The starting design is a 73-residue helical minibinder against HPr, the phosphocarrier protein of the phosphotransferase system, from Coriobacteriaceae.

Target sequence: MLEFSHRIGDPEGLHARPVAQIAAEARKWSSDIIIGCAGRSVSARDLMALMALGAHQGDTLDVIVEGEDERAAAEGIRRALSL

Starting binder sequence: SRKVRRLRRAVRNLRTAVRAHRARPTLRDRRRVSNRIDDVLDILDSDDPSTAADEVIIIGLIDEFVDALNLFF

Structure prediction before any mutation:
């Protein structure tokens, strides 16, 4: 299990474009990828759930990755979040 | 290319589902939107090779995909 946090820098927050990139990236990996914000947690594969988080600039996303490819999956998600 | 054709069709189908849901918001139509989003994401995560010309087209289709999401959400 790997865990890291990401502070949203984008002025528009977690909007459709970064959400689409995160969801597409998450589907490449077999690991479970959970993204949490303000006490809510959703699967990173679920674009609709990611949009529903409503995360804004300055919010912290907590990412949990667990599975056989968790190291590569975590790197991919961290890169997608930095876009 | 096959990836471009599949993506164009999937984005078009998503836009149709979003319009239908906006006209008459039902759980069935919301589920259809969710399924069409999954179709687009599955194509985007494929490893199919693409040319530079295909990449330009794909970037435009991603913009259309994002527009459909903004219309739905």
């Amino acid at each position: 299990m790997l865990e890291f946090s990401h502070r949203i820098g984008d002025p528009e927050g977690l909007h459709a474009r970064p959400v689409a990139q995160i969801a597409a990236e998450a589907r490449k990996w077999s690991s479970d990828i959970i993204i949490g914000c303000a006490g809510r947690s959703v699967s990173a594969r679920d674009l609709m759930a990611l949009m529903a988080l409503g995360a804004h600039q300055g919010d912290t996303l907590d990412v949990i990755v667990e599975g056989e490819d968790e190291r590569a999956a975590a790197e991919g998600i961290r890169r997608a979040l930095s876009l | 290319s096959r990836k471009v054709r599949r993506l164009r069709r999937a984005v078009r189908n998503l836009r149709t589902a979003v319009r239908a849901h906006r006209a008459r918001p039902t759980l069935r139509d919301r589920r259809r939107v969710s399924n069409r989003i999954d179709d687009v994401l599955d194509i985007l995560d494929s490893d199919d090779p693409s040319t530079a010309a295909d990449e330009v087209i794909i970037i435009g289709l991603i913009d259309e995909f994002v527009d459909a999401l903004n219309l739905f959400f």

Nothing here has been assayed; every structure and every effect on binding is a model's prediction.

The binder lays its second and third helices against a mostly helical face of the target. From helix 2, Ile37 meets target Leu47, and Leu41 sits among target Ala23, Ala24, Arg27 and Leu47. Binder Asp38 and Asp42 form salt bridges with target Arg27, and binder Asp45 rests against the same arginine.

From helix 3, Asp63 pairs with target Arg17, Val66 lies against that arginine, and Phe65 touches target Ala20. Binder Leu69, Phe72 and the terminal Phe73 together cover a nonpolar stretch made of target Ala16, Leu47, Met48 and Met51. Each round makes one substitution in the incumbent, the best design so far, and is judged against it.

## Round 1: D29S

Consider D29S, which tends to improve predicted binding. Position 29 lies in binder helix 2, and neither aspartate nor serine keeps a steady contact with the target there. The substitution removes a negative charge, but the contacts do not explain the gain. D29S is carried forward.

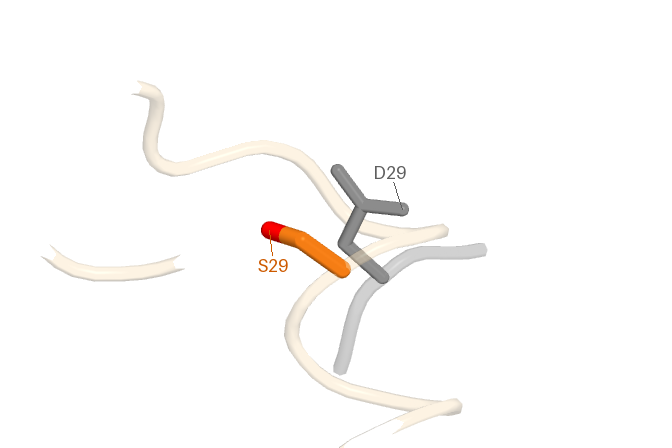
D29S, with the old side chain in gray and the new one in orange; target residues, blue in close-ups, are too distant to be drawn here. Only one of the repeated predictions is pictured each time, with dashes for its possible hydrogen bonds; the text follows the consensus of the predictions, so the two can differ.

## Round 2: V66W

For this binder, V66W is predicted to hinder binding severely. Val66, in helix 3, fits against target Arg17, whereas the tryptophan variant cannot be placed on the target with confidence. A large indole probably overfills a space that suits a compact branched side chain. Val66 stays.

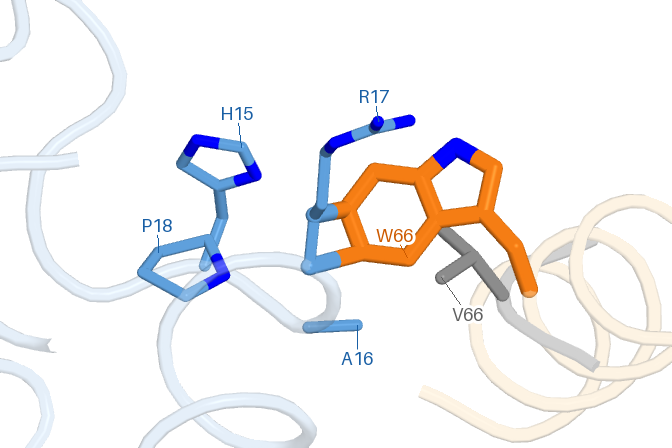
V66W with target His15, Ala16, Arg17 and Pro18.

## Round 3: I62F

The computed verdict on I62F is strongly beneficial. Ile62, in helix 3, has no lasting contact with the target, but phenylalanine reaches target Ala20 and Gln21. Elsewhere, binder Phe65 gains a contact with target Leu47, while binder Asp45 loses a hydrogen bond to the backbone of target Lys28.

Alanine's small side chain leaves room on a helix surface, and the ring plausibly covers a patch that isoleucine cannot reach. I62F joins D29S in the incumbent.

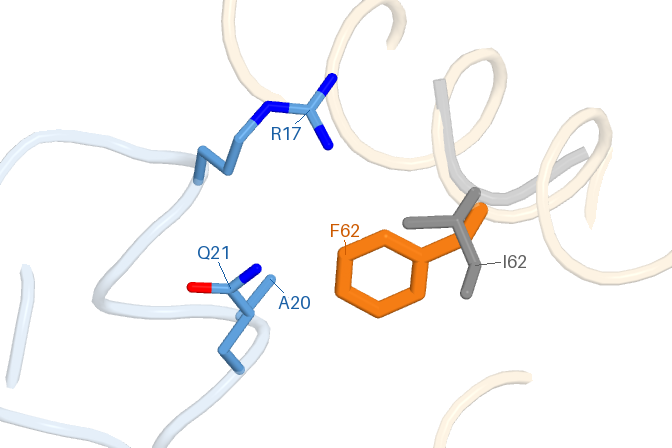
I62F with target Arg17, Ala20 and Gln21.

## Round 4: E55L

Once E55L is in the sequence, affinity is expected to be about unchanged. Neither glutamate nor leucine engages the target from this position in helix 3, so the added nonpolar surface appears to have nothing to cover. The incumbent keeps Glu55.

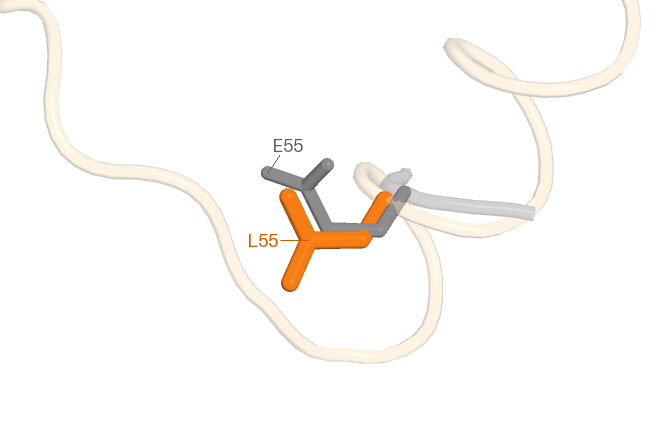
E55L, with no target residue near enough to be drawn.

## Round 5: F73Y

F73Y is predicted to be highly unfavorable for binding. Phe73, just past the end of helix 3, nestles against target Leu47, Met48 and Met51; tyrosine retains only Met51. The two side chains differ by a hydroxyl, which may be hard to accommodate on such a nonpolar patch and may shift the ring away. Phe73 is retained.

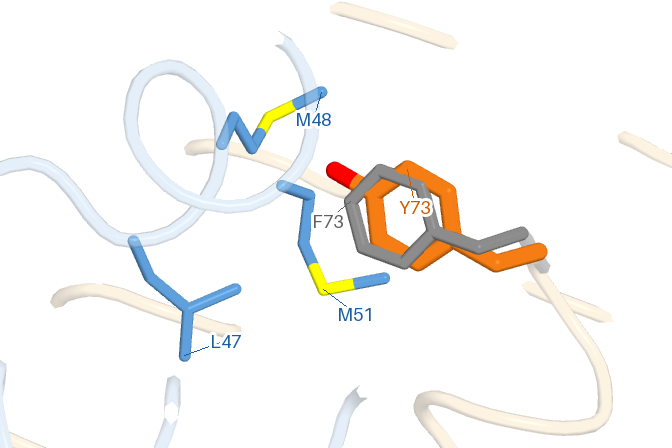
F73Y with target Leu47, Met48 and Met51.

## Round 6: L41Y

Consider L41Y, which tends to leave modelled binding alone. Tyrosine preserves the leucine's contacts with target Ala23, Ala24, Arg27 and Leu47 and adds a hydrogen bond to the backbone of target Ala20. However, binder Asp42 loses its salt bridge to target Arg27, and binder Phe65 parts from target Leu47. The site seems able to take a ring, with gains and losses roughly cancelling. Leu41 stays.

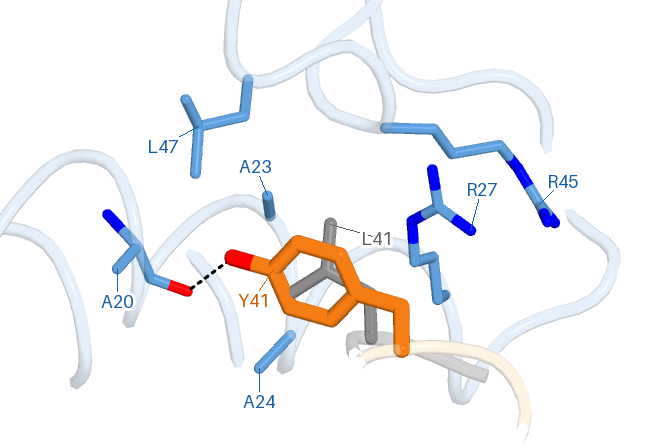
L41Y with target Ala20, Ala23, Ala24, Arg27, Arg45 and Leu47.

## Round 7: F73L

For this binder, F73L hinders predicted binding. Leucine holds on to target Met51 but gives up Leu47 and Met48, and binder Asp45 no longer rests on target Arg27. Since leucine is nonpolar too, hydrophobicity alone seems insufficient. Together with the tyrosine result, this suggests a site that prefers a ring's reach without a polar tip. The substitution is dropped.

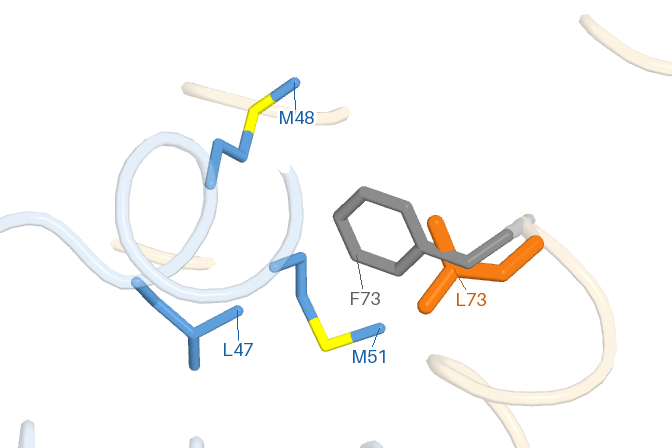
F73L with target Leu47, Met48 and Met51.

## Round 8: N70L

The model's verdict on N70L is detrimental. Asn70, in helix 3, only grazes target Ala16, and leucine makes fuller contact with it. That closer contact does not itself explain the loss, though extra bulk here may disturb the way the helix sits. Asn70 remains.

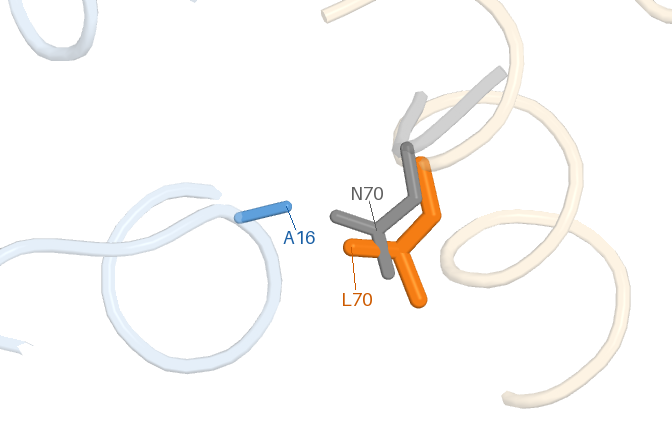
N70L with target Ala16.

## Round 9: L41G

With L41G in the sequence, predicted affinity is much lower. Leu41 spans target Ala23, Ala24, Arg27 and Leu47, and without its side chain the model finds no reliable bound arrangement. Glycine probably leaves a gap in the interface and may also loosen helix 2. The incumbent stands.

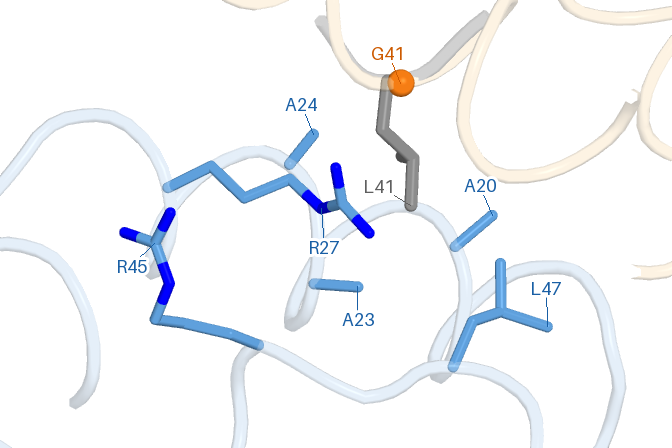
L41G with target Ala20, Ala23, Ala24, Arg27, Arg45 and Leu47.

## Round 10: N70S

N70S is computed to be neutral for binding. Serine brushes target Ala16 as lightly as asparagine does. The amide therefore seems dispensable, and a small polar side chain is tolerated where leucine is not. With no gain, the substitution is not adopted.

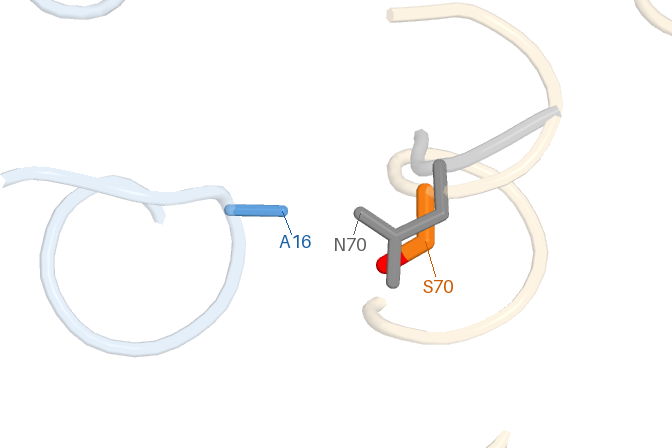
N70S with target Ala16.

## Round 11: L27E

Consider L27E, which is expected to leave binding much as it is. Position 27 of binder helix 2 makes no sustained contact with the target in either form. That is probably why even a switch from nonpolar to charged has so little effect. The binder keeps Leu27.

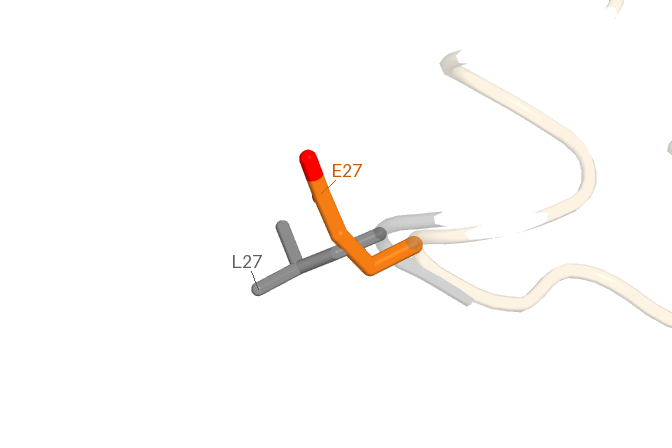
L27E, with no target residue close enough to appear.

## Round 12: I37D

In this binder, I37D is predicted to hinder binding. Ile37, in helix 2, leans on target Leu47, while aspartate only skims target Leu47 and Met48. The likely cost is twofold: a hydrophobic contact weakens, and a carboxylate lands beside side chains that cannot balance its charge. Ile37 stays.

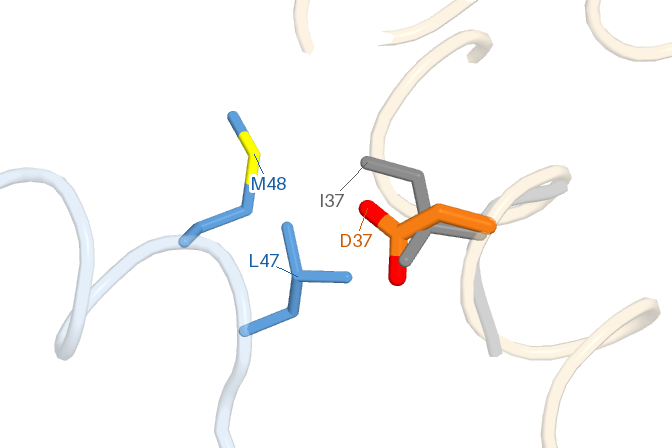
I37D with target Leu47 and Met48.

## Round 13: N70W

For the N70W variant, the computed verdict is strongly detrimental. Tryptophan presses against target His15 and Ala16, where asparagine scarcely reaches Ala16, and binder Asp45 loses its contact with target Arg27.

The variants at position 70 follow a trend: serine is tolerated, leucine is worse and tryptophan far worse. A bulky group here may push the binder out of its preferred seat even as it adds local contact. Asn70 is kept.

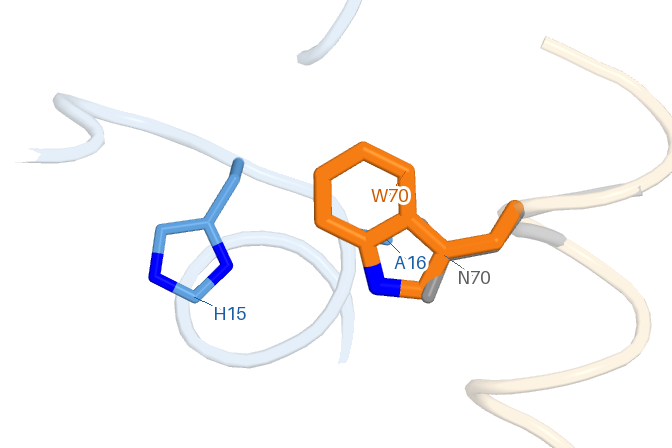
N70W with target His15 and Ala16.

## Round 14: F65I

Once F65I is in place, affinity is expected to be lower. Phe65, in helix 3, bridges target Ala20 and Leu47, whereas isoleucine has no steady hold on the target. Binder Asp45 picks up a contact with target Lys28, which apparently does not compensate. The shorter, branched side chain probably cannot span the gap, and Phe65 remains.

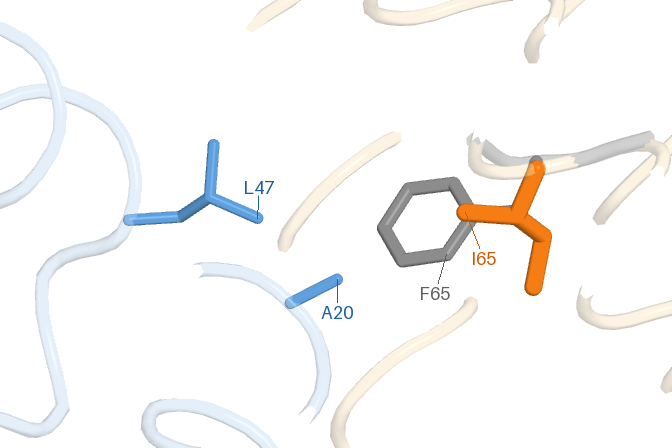
F65I with target Ala20 and Leu47.

## Round 15: F65Y

F65Y is neutral for predicted binding. Tyrosine meets target Ala20 and Leu47 just as phenylalanine does, which supports the idea that the ring is what matters here. Binder position 65 thus accepts a hydroxyl that position 73 does not. The incumbent is unchanged.

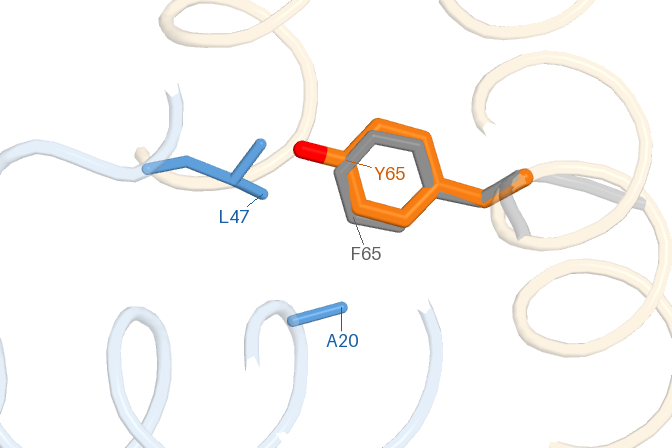
F65Y with target Ala20 and Leu47.

## Round 16: L41S

Consider L41S, which sharply worsens modelled binding. Serine keeps the contact with target Arg27 but loses Ala23, Ala24 and Leu47, and binder Arg30 also comes away from target Met48. As with glycine, the residue seems too small to fill this largely nonpolar site. The substitution is dropped.

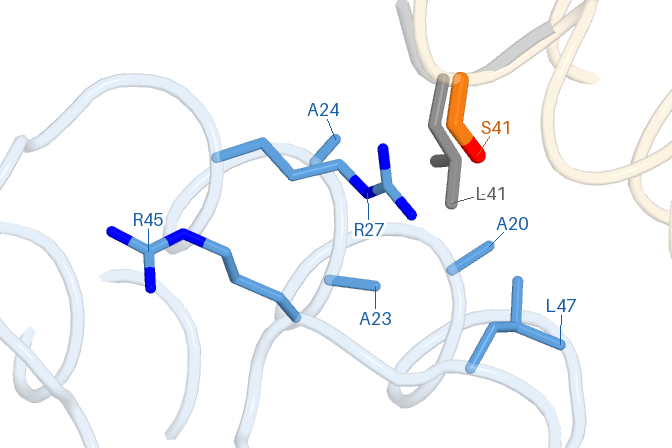
L41S with target Ala20, Ala23, Ala24, Arg27, Arg45 and Leu47.

## Round 17: R22K

For this binder, R22K is predicted to be binding-neutral. The position belongs to helix 1, and neither arginine nor lysine has a steady partner on the target. The exchange also preserves the positive charge, so little appears to change at the interface. Arg22 stays.

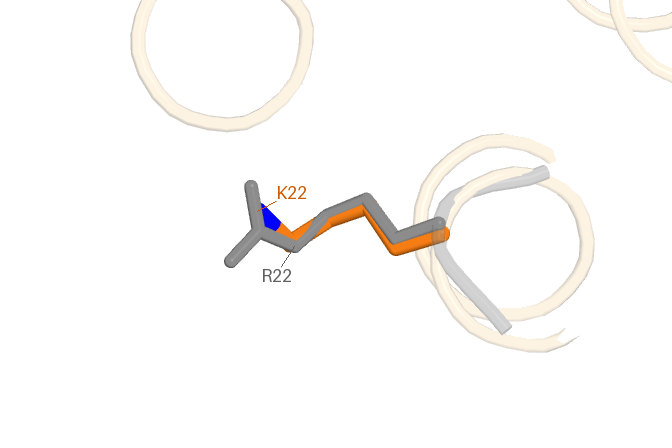
R22K, with no target residue within drawing range.

## Round 18: L41E

The model judges L41E to be highly detrimental. Glutamate still touches target Arg27 and Leu47 and forms a salt bridge with the arginine, but it loses the leucine's contacts with target Ala23 and Ala24. Binder Asp38 gives up its own bridge to target Arg27, and binder Arg30 loses target Met48.

The new ion pair seems merely to replace an existing one, while putting a charge where nonpolar bulk is preferred. Leu41 is retained.

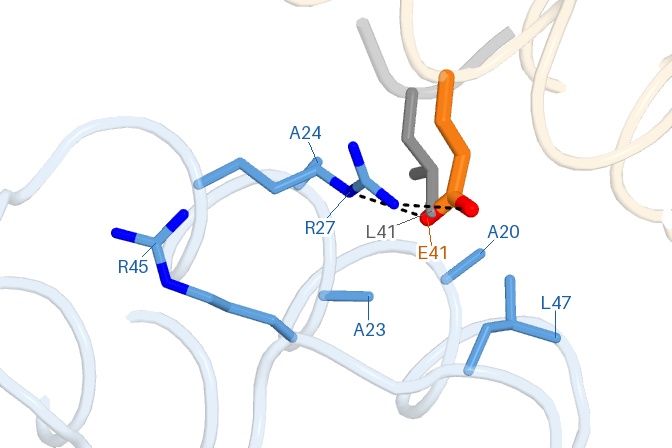
L41E with target Ala20, Ala23, Ala24, Arg27, Arg45 and Leu47.

## Round 19: D45V

Once D45V is in the sequence, predicted affinity is higher. Asp45, in helix 2, rests against target Arg27 without forming a salt bridge. Valine keeps that contact and extends it to target Ala24 and Lys28.

Arginine and lysine carry their charges on long aliphatic stems, which together with an alanine can offer a nonpolar surface. With binder Asp38 and Asp42 already pairing with target Arg27, valine probably contributes more than another acid does. D45V is carried forward.

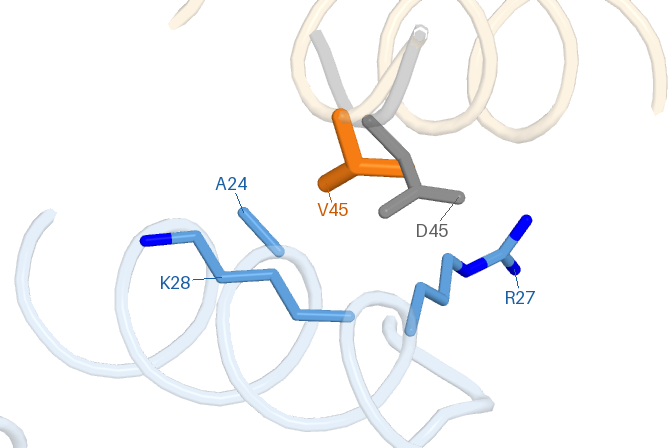
D45V with target Ala24, Arg27 and Lys28.

## The resulting design

The best design overall combines D29S, I62F and D45V. It is predicted to bind far better than the start, and its interface is modelled with confidence.

Final binder sequence: SRKVRRLRRAVRNLRTAVRAHRARPTLRSRRRVSNRIDDVLDILVSDDPSTAADEVIIIGLFDEFVDALNLFF

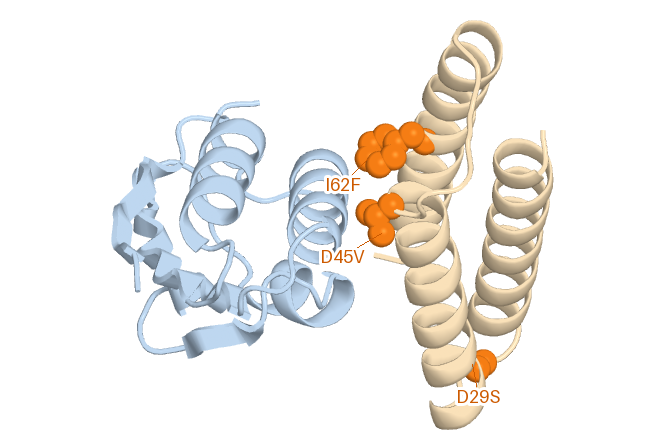
The whole final complex, with the target in pale blue, the binder in pale orange and the side chains changed by D29S, I62F and D45V as orange spheres.

## What this target wants from a binder

The predictions favor well-fitted nonpolar side chains over two neighboring target surfaces: the helix face bearing Ala20, Ala23 and Ala24, and the patch of Leu47, Met48 and Met51. Binder position 41 links them and needs a sizeable, uncharged side chain, with leucine and tyrosine about equal. Aromatic rings are favored over the aliphatic alternatives tried at three binder positions: phenylalanine at 62, phenylalanine or tyrosine at 65, and phenylalanine at 73. Isoleucine suits position 37, and valine suits 45 and 66.

Around this core, the best design keeps binder Asp38 and Asp42 paired with target Arg27, and binder Asp63 with target Arg17. These acids, like binder Leu69 and Phe72, are never varied, so their value is inferred from contacts alone. Serine is favored over aspartate at binder position 29 for no evident reason, while the other substitutions away from the interface make little difference.

On the binder, the predictions argue against glycine, serine or glutamate at 41, aspartate at 37, tryptophan at 66, loss of the ring at 65 or 73, and a hydroxyl on the ring at 73. Position 70 is best left small and polar, even though larger side chains touch more of the target.